Variants of an antibody Fv against the bacterial UPF0102 protein HMPREF9081_1532

The target, UPF0102 protein HMPREF9081_1532 (residues written without a prefix): MSNKAIGNRGETCAAEYLRRQGYRILACNYRTKIGEIDIIADDHGTLVFIEVKTRRSVRCGTPAEAVHYRKQQKIIQTAYWYLRAHHMESCLCRFDVLEVYAMNDGWKIHQIKAAFEA

The starting Fv (heavy chain H: and light chain L:, each numbered sequentially): VH: QVQLQQSGPRLVRPSQTLSLTCAISGDSVSSSSSEWSWIRQSPSRGLEWLGRTLYRSTWADDYAVSVKSRITVNPDTSRNQFTLQLNSVTPEDTALYYCARARRLDRFGPFVLAYWGQGTLVTVSS VL: QSALTQPASVSGSPGQSITISCTGTSSVIVSELFISWYQQHPDKAPKVLLYELSRRVSGVSSRFSGSKSGNTASLTISGLQAEDQADYHCSSLDSDFIEVFGGGTKLTVL

Computed backbone of the complex, before any changes:
């Protein structure tokens, strides 16, 4: 399975996980000329901008990988574009990271809520 | 009322290190909402952003490519200030140097250089 | 050479409107989010007038407005006044979010 195919399945699994947690998915693969956001979702009135990190394997005890400052800025500015386009500038917002691990018997998901702030 | 007060020498000899200090009042150098930058200005190059330091759970720095091998921007939380060090200066480093505070003016908007120090004219000459 | 190109100088008479351009190169894309304009009077630090292309900082006169067309941003000053005589700098961010300034424009009020 190619890296692209693994990434696509990881994002699909992340979206399914979020729906099971009660989120409403608003957009997937939201792209602008400034950057991109993997998933935009509504968590009971909070607008959540989600970066999905897909792994081919699980390493023992590996802590959550931080999103680099420059990547954070791209996500934040792309989110701002979304907020302006949908007139949602006053909405409660959060930036999450979903780590998705390929396992022998499925996918393991670790959600890091409020992984970074603007 | 944030204020930035600069200090440092006005004459530096070639090959030496240029060192400038920016003292902050009305904010903290470790504020998670601020970025602390150095900018210089010369007749031939206009305004030139040099680098910044900021605190987001840890300290991070960014530097302009043109000076990246020679520049360091250091925060000092105990004195509530930040410094510019520029090594191995040449006469081309002669400029008016500014420190500045950048912040978001809108929620989630880009950082804007909203507060500037008074400027320090540094001459690099034998 | 500057990644943002501005005219070296512009002039106008009191009451007129003038426009200062700021054109990006292939490496710096002019975006609604990243364009700022700074005013600098002699012997003073720059002061931000506009950010996000057209948003005025609190206290800045509505005589100052910003727009863009393609990869060129424009600052327009209407109802020109003597105190508008200053240097004007545009800025943007490059792809690494590094600040880039234009070369500056000297505005003379005749």
């Amino acid at each position: 399975m190619s890296n692209k195919a693994i990434g696509n399945r990881g994002e699909t699994c992340a979206a399914e996980y979020l729906r099971r947690q009660g989120y409403r998915i608003l957009a997937c693969n939201y792209r602008t000329k400034i950057g991109e956001i993997d998933i935009i979702a509504d968590d009971h009135g909070t607008l959540v901008f989600i970066e999905v990190k897909t792994r081919r394997s699980v390493r023992c005890g590996t802590p959550a990988e931080a999103v680099h400052y420059r990547k954070q800025q791209k996500i934040i500015q792309t989110a701002y574009w979304y907020l302006r386009a949908h007139h949602m500038e006053s909405c409660l917002c959060r930036f999450d990271v979903l780590e998705v691990y390929a396992m022998n018997d499925g996918w393991k998901i670790h959600q890091i809520k409020a992984a970074f702030e603007a | 009322q944030v204020q930035l007060q600069q200090s440092g020498p006005r004459l530096v000899r070639p090959s030496q290190t240029l060192s400038l200090t920016c003292a902050i009042s009305g904010d903290s150098v470790s504020s998670s909402s601020s970025e602390w930058s150095w900018i210089r200005q010369s007749p031939s190059r206009g305004l030139e952003w040099l680098g910044r330091t900021l605190y987001r759970s840890t300290w991070a720095d960014d530097y302009a490519v043109s000076v990246k091998s020679r520049i360091t921007v250091n925060p000092d939380t105990s004195r509530n200030q930040f410094t510019l060090q520029l090594n191995s200066v040449t006469p081309e480093d002669t400029a008016l140097y500014y420190c500045a505070r950048a912040r978001r003016l809108d929620r989630f908007g880009p950082f804007v250089l909203a507060y500037w120090g008074q400027g320090t004219l540094v001459t690099v000459s034998s | 050479q500057s990644a943002l190109t501005q005219p070296a100088s512009v002039s106008g008479s009191p009451g007129q409107s003038i426009t200062i351009s700021c054109t990006g190169t292939s490496s710096v894309i002019v975006s609604e989010l990243f364009i700022s304009w700074y005013q600098q009077h002699p012997d003073k630090a720059p002061k931000v007038l506009l950010y996000e292309l057209s948003r005025r900082v609190s206290g800045v006169s509505s005589r100052f407005s910003g727009s863009k067309s393609g990869n060129t941003a424009s600052l327009t000053i209407s109802g020109l006044q003597a105190e508008d005589q200053a240097d004007y700098h545009c800025s943007s961010l490059d792809s690494d979010f590094i600040e880039v300034f234009g070369g500056g424009t000297k505005l003379t009020v005749l």

All structures and binding changes described here are computational predictions, not experimental observations.

If H:S32R is made in the starting design, binding to the target is likely to be comparable. The serine, in CDR-H1, has no stable contact with the target, whereas arginine reaches E117 and forms a salt bridge. That ion pair may only just repay the cost of desolvating and ordering a long side chain. The starting design remains the running best.

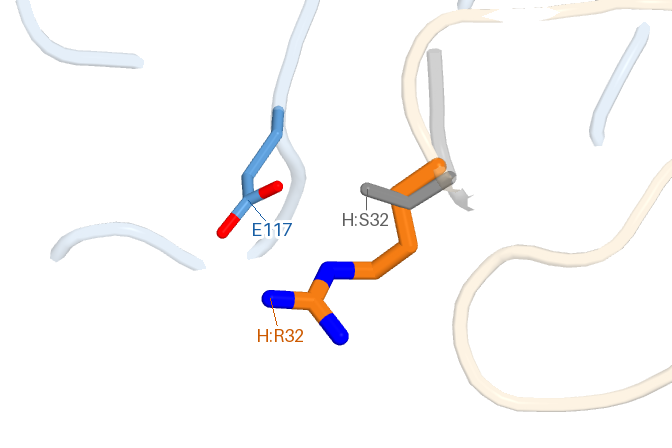
H:S32R and target residue E117, with the old side chain in gray, the new one in orange and the target in blue. In every panel, a dashed line is a polar contact in that particular model; the text goes by what most predictions agree on, which may be fewer bonds.

L:E99Y, in CDR-L3, is likely an improvement. Neither glutamate nor tyrosine holds a lasting contact with the target, so the contacts do not explain the gain. Removing a charge or supporting the neighboring loops with an aromatic ring might help indirectly. This variant becomes the running best.

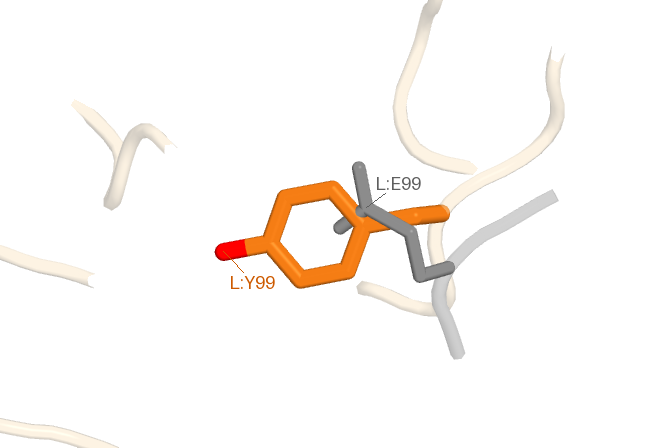
L:E99Y, with no target residue near enough to be drawn.

The CDR-H3 swap H:R104Y probably gives a much worse binder. Arginine hydrogen-bonds to Q73 in a target helix, and with tyrosine the Fv can no longer be placed reliably on the target. A rigid ring presumably cannot reproduce the reach and geometry of the guanidinium group. The swap is dropped.

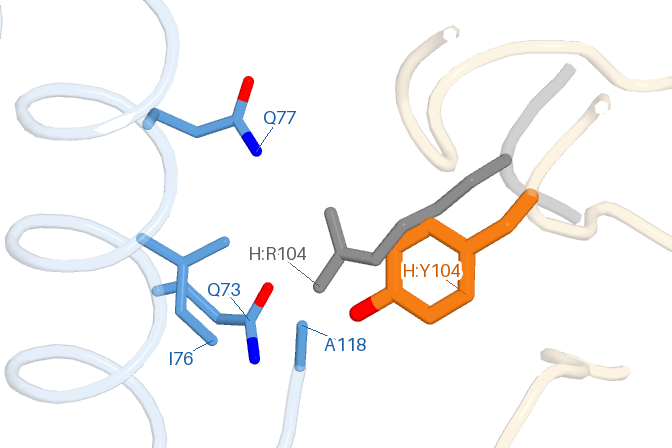
H:R104Y laid onto the earlier design's pose, with target residues Q73, I76, Q77 and A118.

The binder with H:R104W is predicted to be a far weaker hit than the running best. Its binding mode is uncertain, with no identifiable replacement for the bond to Q73. Tryptophan offers a large surface and a hydrogen-bond donor, but these apparently do not substitute for arginine, which stays.

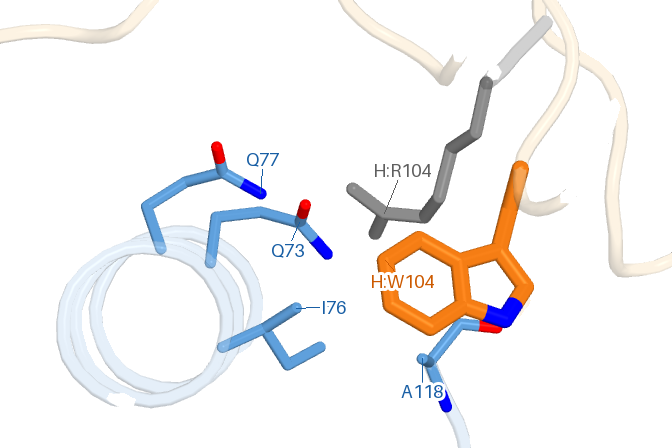
H:R104W superimposed on the earlier design's pose, with target residues Q73, I76, Q77 and A118.

According to the structural model, L:L33R leaves binding to the target essentially unaffected. This CDR-L1 leucine lies against I34, Y80, W81 and R84. Arginine keeps the contacts with Y80 and W81 but brings its positive charge close to R84. Elsewhere, L:S31 meets I34, L:F34 meets Q77 and L:D96 gains a salt bridge to R70, while L:R55 loses its hydrogen bond to Y80. Gains and losses seem to cancel, and leucine is retained.

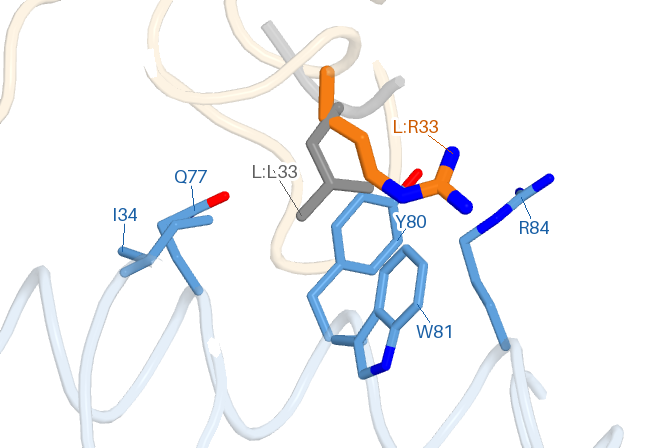
L:L33R with target residues I34, Q77, Y80, W81 and R84.

Here H:R107N sharply lowers predicted binding. The CDR-H3 arginine hydrogen-bonds to the backbone of E89 and C91 in a target loop. Asparagine only grazes these residues and Y80, and the adjacent H:F108 loses contact with L83. Although asparagine can also donate hydrogen bonds, it is probably too short to secure the loop. The running best is unchanged.

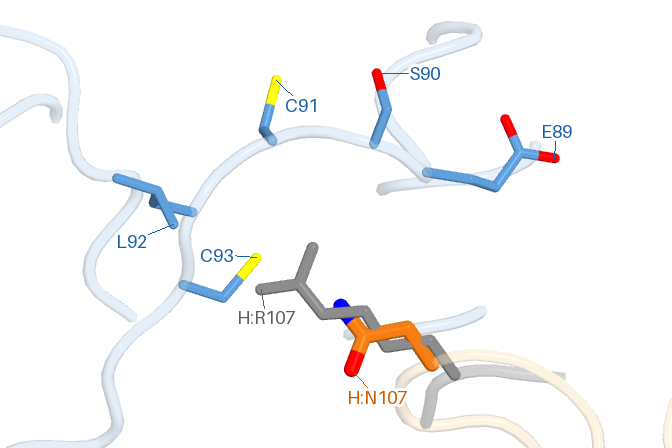
H:R107N with target residues E89, S90, C91, L92 and C93.

If H:F108L is made, binding to the target is likely to be better. The CDR-H3 phenylalanine sits among Y80, L83, C93, F95 and A118, and its backbone hydrogen-bonds to Q77. Leucine preserves that bond and the packing against the strand residues C93 and F95, but gives up the rest. The smaller, more adaptable side chain may fit this hydrophobic pocket with less strain. The swap is carried forward alongside L:E99Y.

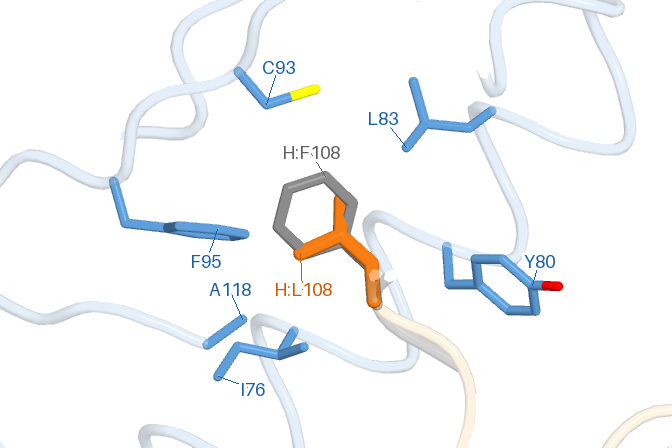
H:F108L with target residues I76, Y80, L83, C93, F95 and A118.

H:R104M is likely a major setback. In the running best, arginine bonds to Q73 and also rests against A118, whereas the methionine variant yields no dependable model of the complex. Methionine is long and flexible but has neither a charge nor a side-chain donor, which suggests that arginine's polar tip matters. The swap is not kept.

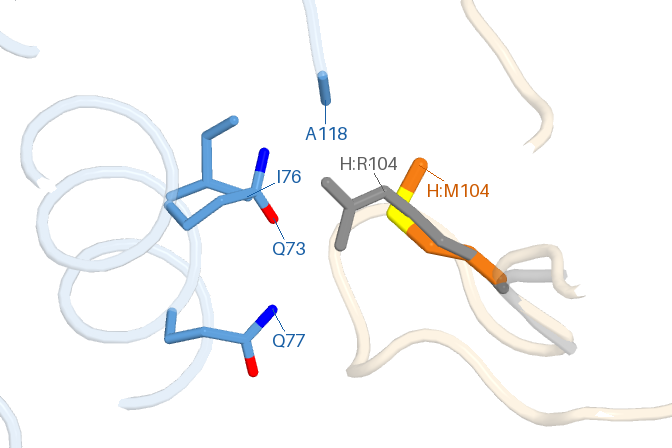
H:R104M with target residues Q73, I76, Q77 and A118.

The CDR-L1 swap L:I29F probably gives a better binder. Both isoleucine and phenylalanine merely brush K33, and the contact changes appear in CDR-H3 instead. H:L108 now packs against I76 and H:G109 gains a backbone hydrogen bond to Q77, although H:D106 comes near the like-charged E89. The benefit may therefore be indirect, through a small shift in how the Fv sits. This variant becomes the running best.

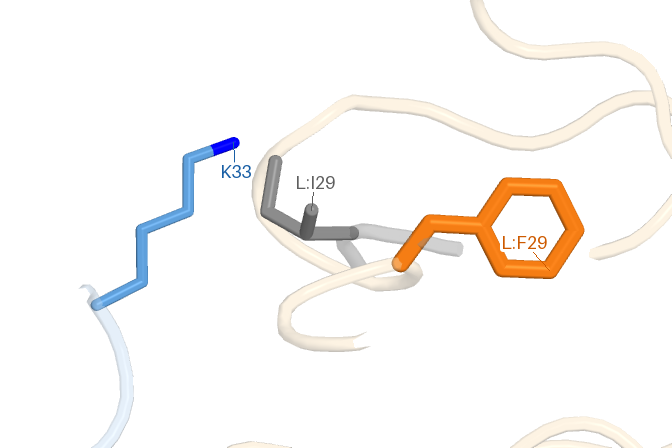
L:I29F with target residue K33.

The binder with H:F111H is expected to be a much weaker hit than the running best. The phenylalanine, in CDR-H3, has only glancing contact with Q73, and histidine has no persistent target contact. Yet H:R104 loses its bond to Q73 and H:R107 its bond to the E89 backbone. New contacts from H:R56 to Q72 and from H:L105 to Q73 and Q77 do not appear to compensate, nor does the separation of H:D106 from E89. Phenylalanine plausibly braces the loop, and it is retained.

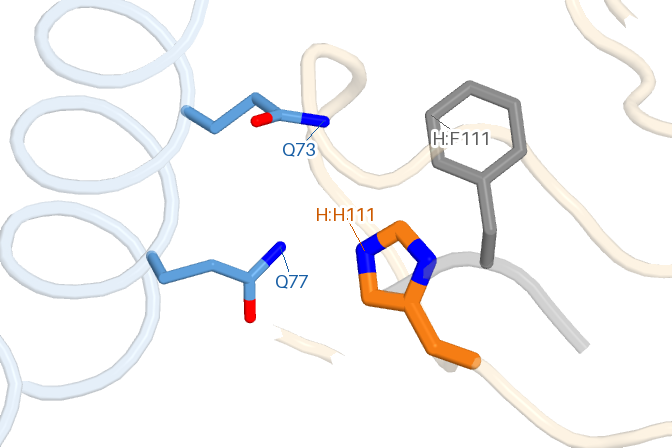
H:F111H with target residues Q73 and Q77.

According to the structural model, H:L108W decreases binding to the target. Tryptophan keeps the backbone bond to Q77 and the contacts with C93, F95 and A118, and trades I76 for F49 and L83. Meanwhile, L:F97 loses contact with R70. Leucine has now outranked both aromatic residues tried here, which suggests that extra bulk crowds the pocket even as it touches more of the target. Leucine stays.

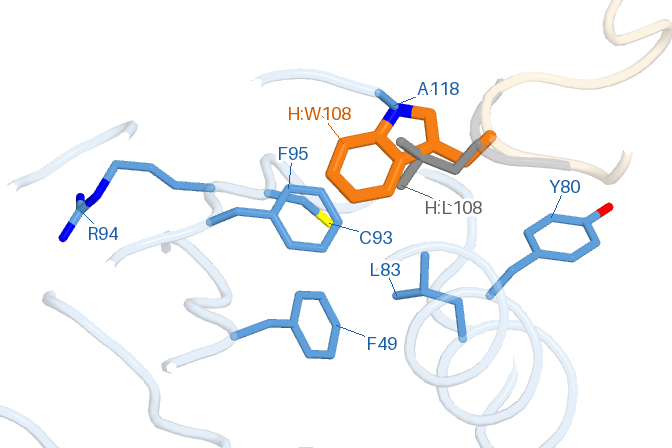
H:L108W with target residues F49, Y80, L83, C93, R94, F95 and A118.

Here H:R104S greatly lowers computed binding. Where arginine bonds to Q73, serine leaves the complex without a well-defined arrangement. Its hydroxyl is probably unable to span the gap, and its small size argues that crowding alone does not explain the losses at this position. The running best stands.

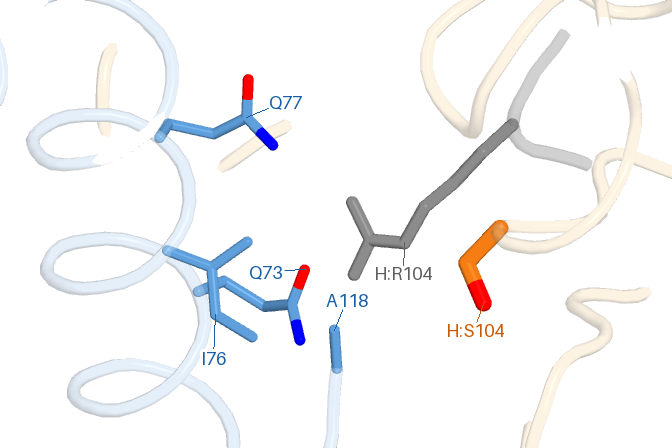
H:R104S laid onto the earlier design's pose, with target residues Q73, I76, Q77 and A118.

If H:R104Y is made again, now with H:F108L/L:I29F present, binding is likely to be far poorer. Replacing the partner of Q73 once more leaves the Fv's placement unresolved. The gains made elsewhere do not seem to relax the need for arginine, and the swap is discarded.

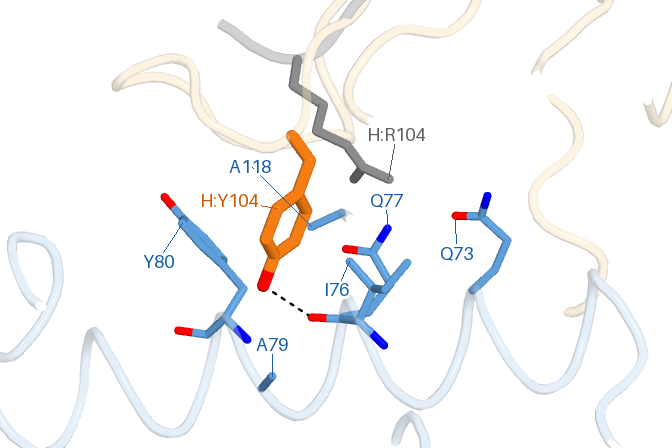
H:R104Y with target residues Q73, I76, Q77, A79, Y80 and A118.

H:G109P, in CDR-H3, is likely a severe setback. The glycine backbone hydrogen-bonds to Q77, while the proline variant has no trustworthy bound structure. Proline lacks an amide hydrogen and restricts backbone angles, so it could remove that bond, distort the loop, or both. Glycine is kept.

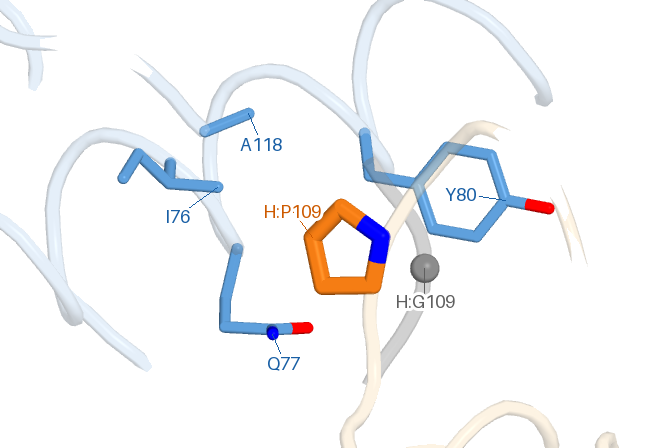
H:G109P with target residues I76, Q77, Y80 and A118.

The CDR-L1 swap L:S26E is probably a neutral change. Serine hardly reaches K33. Glutamate gains a backbone hydrogen bond with it but no salt bridge, and L:F97 loses its packing against R70. A contact at the rim may be worth little, or may be offset by that loss. The swap is not carried forward.

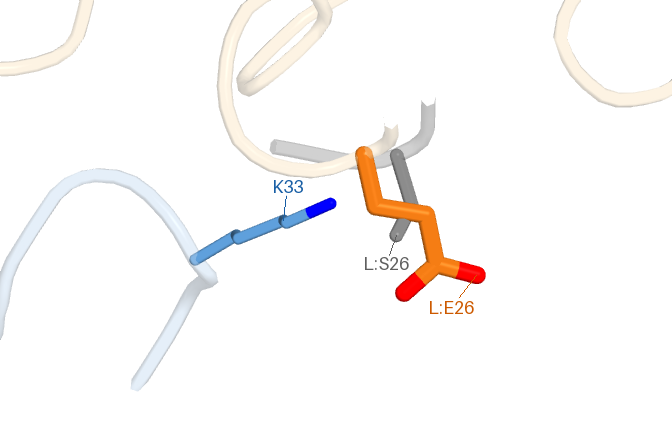
L:S26E with target residue K33.

The best design overall carries H:F108L/L:I29F/L:E99Y and is predicted to bind far better than the start, with a confidently modelled interface.

Its sequence: VH: QVQLQQSGPRLVRPSQTLSLTCAISGDSVSSSSSEWSWIRQSPSRGLEWLGRTLYRSTWADDYAVSVKSRITVNPDTSRNQFTLQLNSVTPEDTALYYCARARRLDRLGPFVLAYWGQGTLVTVSS VL: QSALTQPASVSGSPGQSITISCTGTSSVFVSELFISWYQQHPDKAPKVLLYELSRRVSGVSSRFSGSKSGNTASLTISGLQAEDQADYHCSSLDSDFIYVFGGGTKLTVL

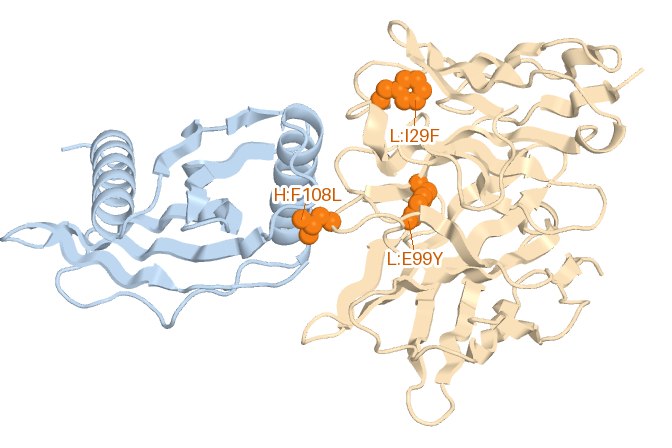
The whole final complex, with the target in pale blue, the binder in pale orange and the side chains that differ from the start as orange spheres.

The predictions favor a binder whose CDR-H3 engages the target helix around Q73 and Q77 and the pocket beside it. They favor arginine at H:104 for Q73, arginine at H:107 for the backbone of E89 and C91, and a medium-sized aliphatic residue, leucine, at H:108 among I76, C93, F95 and A118. Glycine at H:109 and phenylalanine at H:111 appear to maintain the loop's shape, and aromatic residues at L:29 and L:99 seem to help indirectly. Around this core, L:L33, L:F34 and L:F97 supply packing, while the acidic H:E35, H:D62 and L:E52 pair with Y69, R70 and R84, respectively. Of these surrounding positions only L:33 is varied, and it tolerates arginine.

The predictions disfavor replacing H:R104, shortening H:R107, and placing an aromatic ring at H:108, proline at H:109 or histidine at H:111. Added charges at the rim, at H:32 or L:26, bring no clear predicted gain.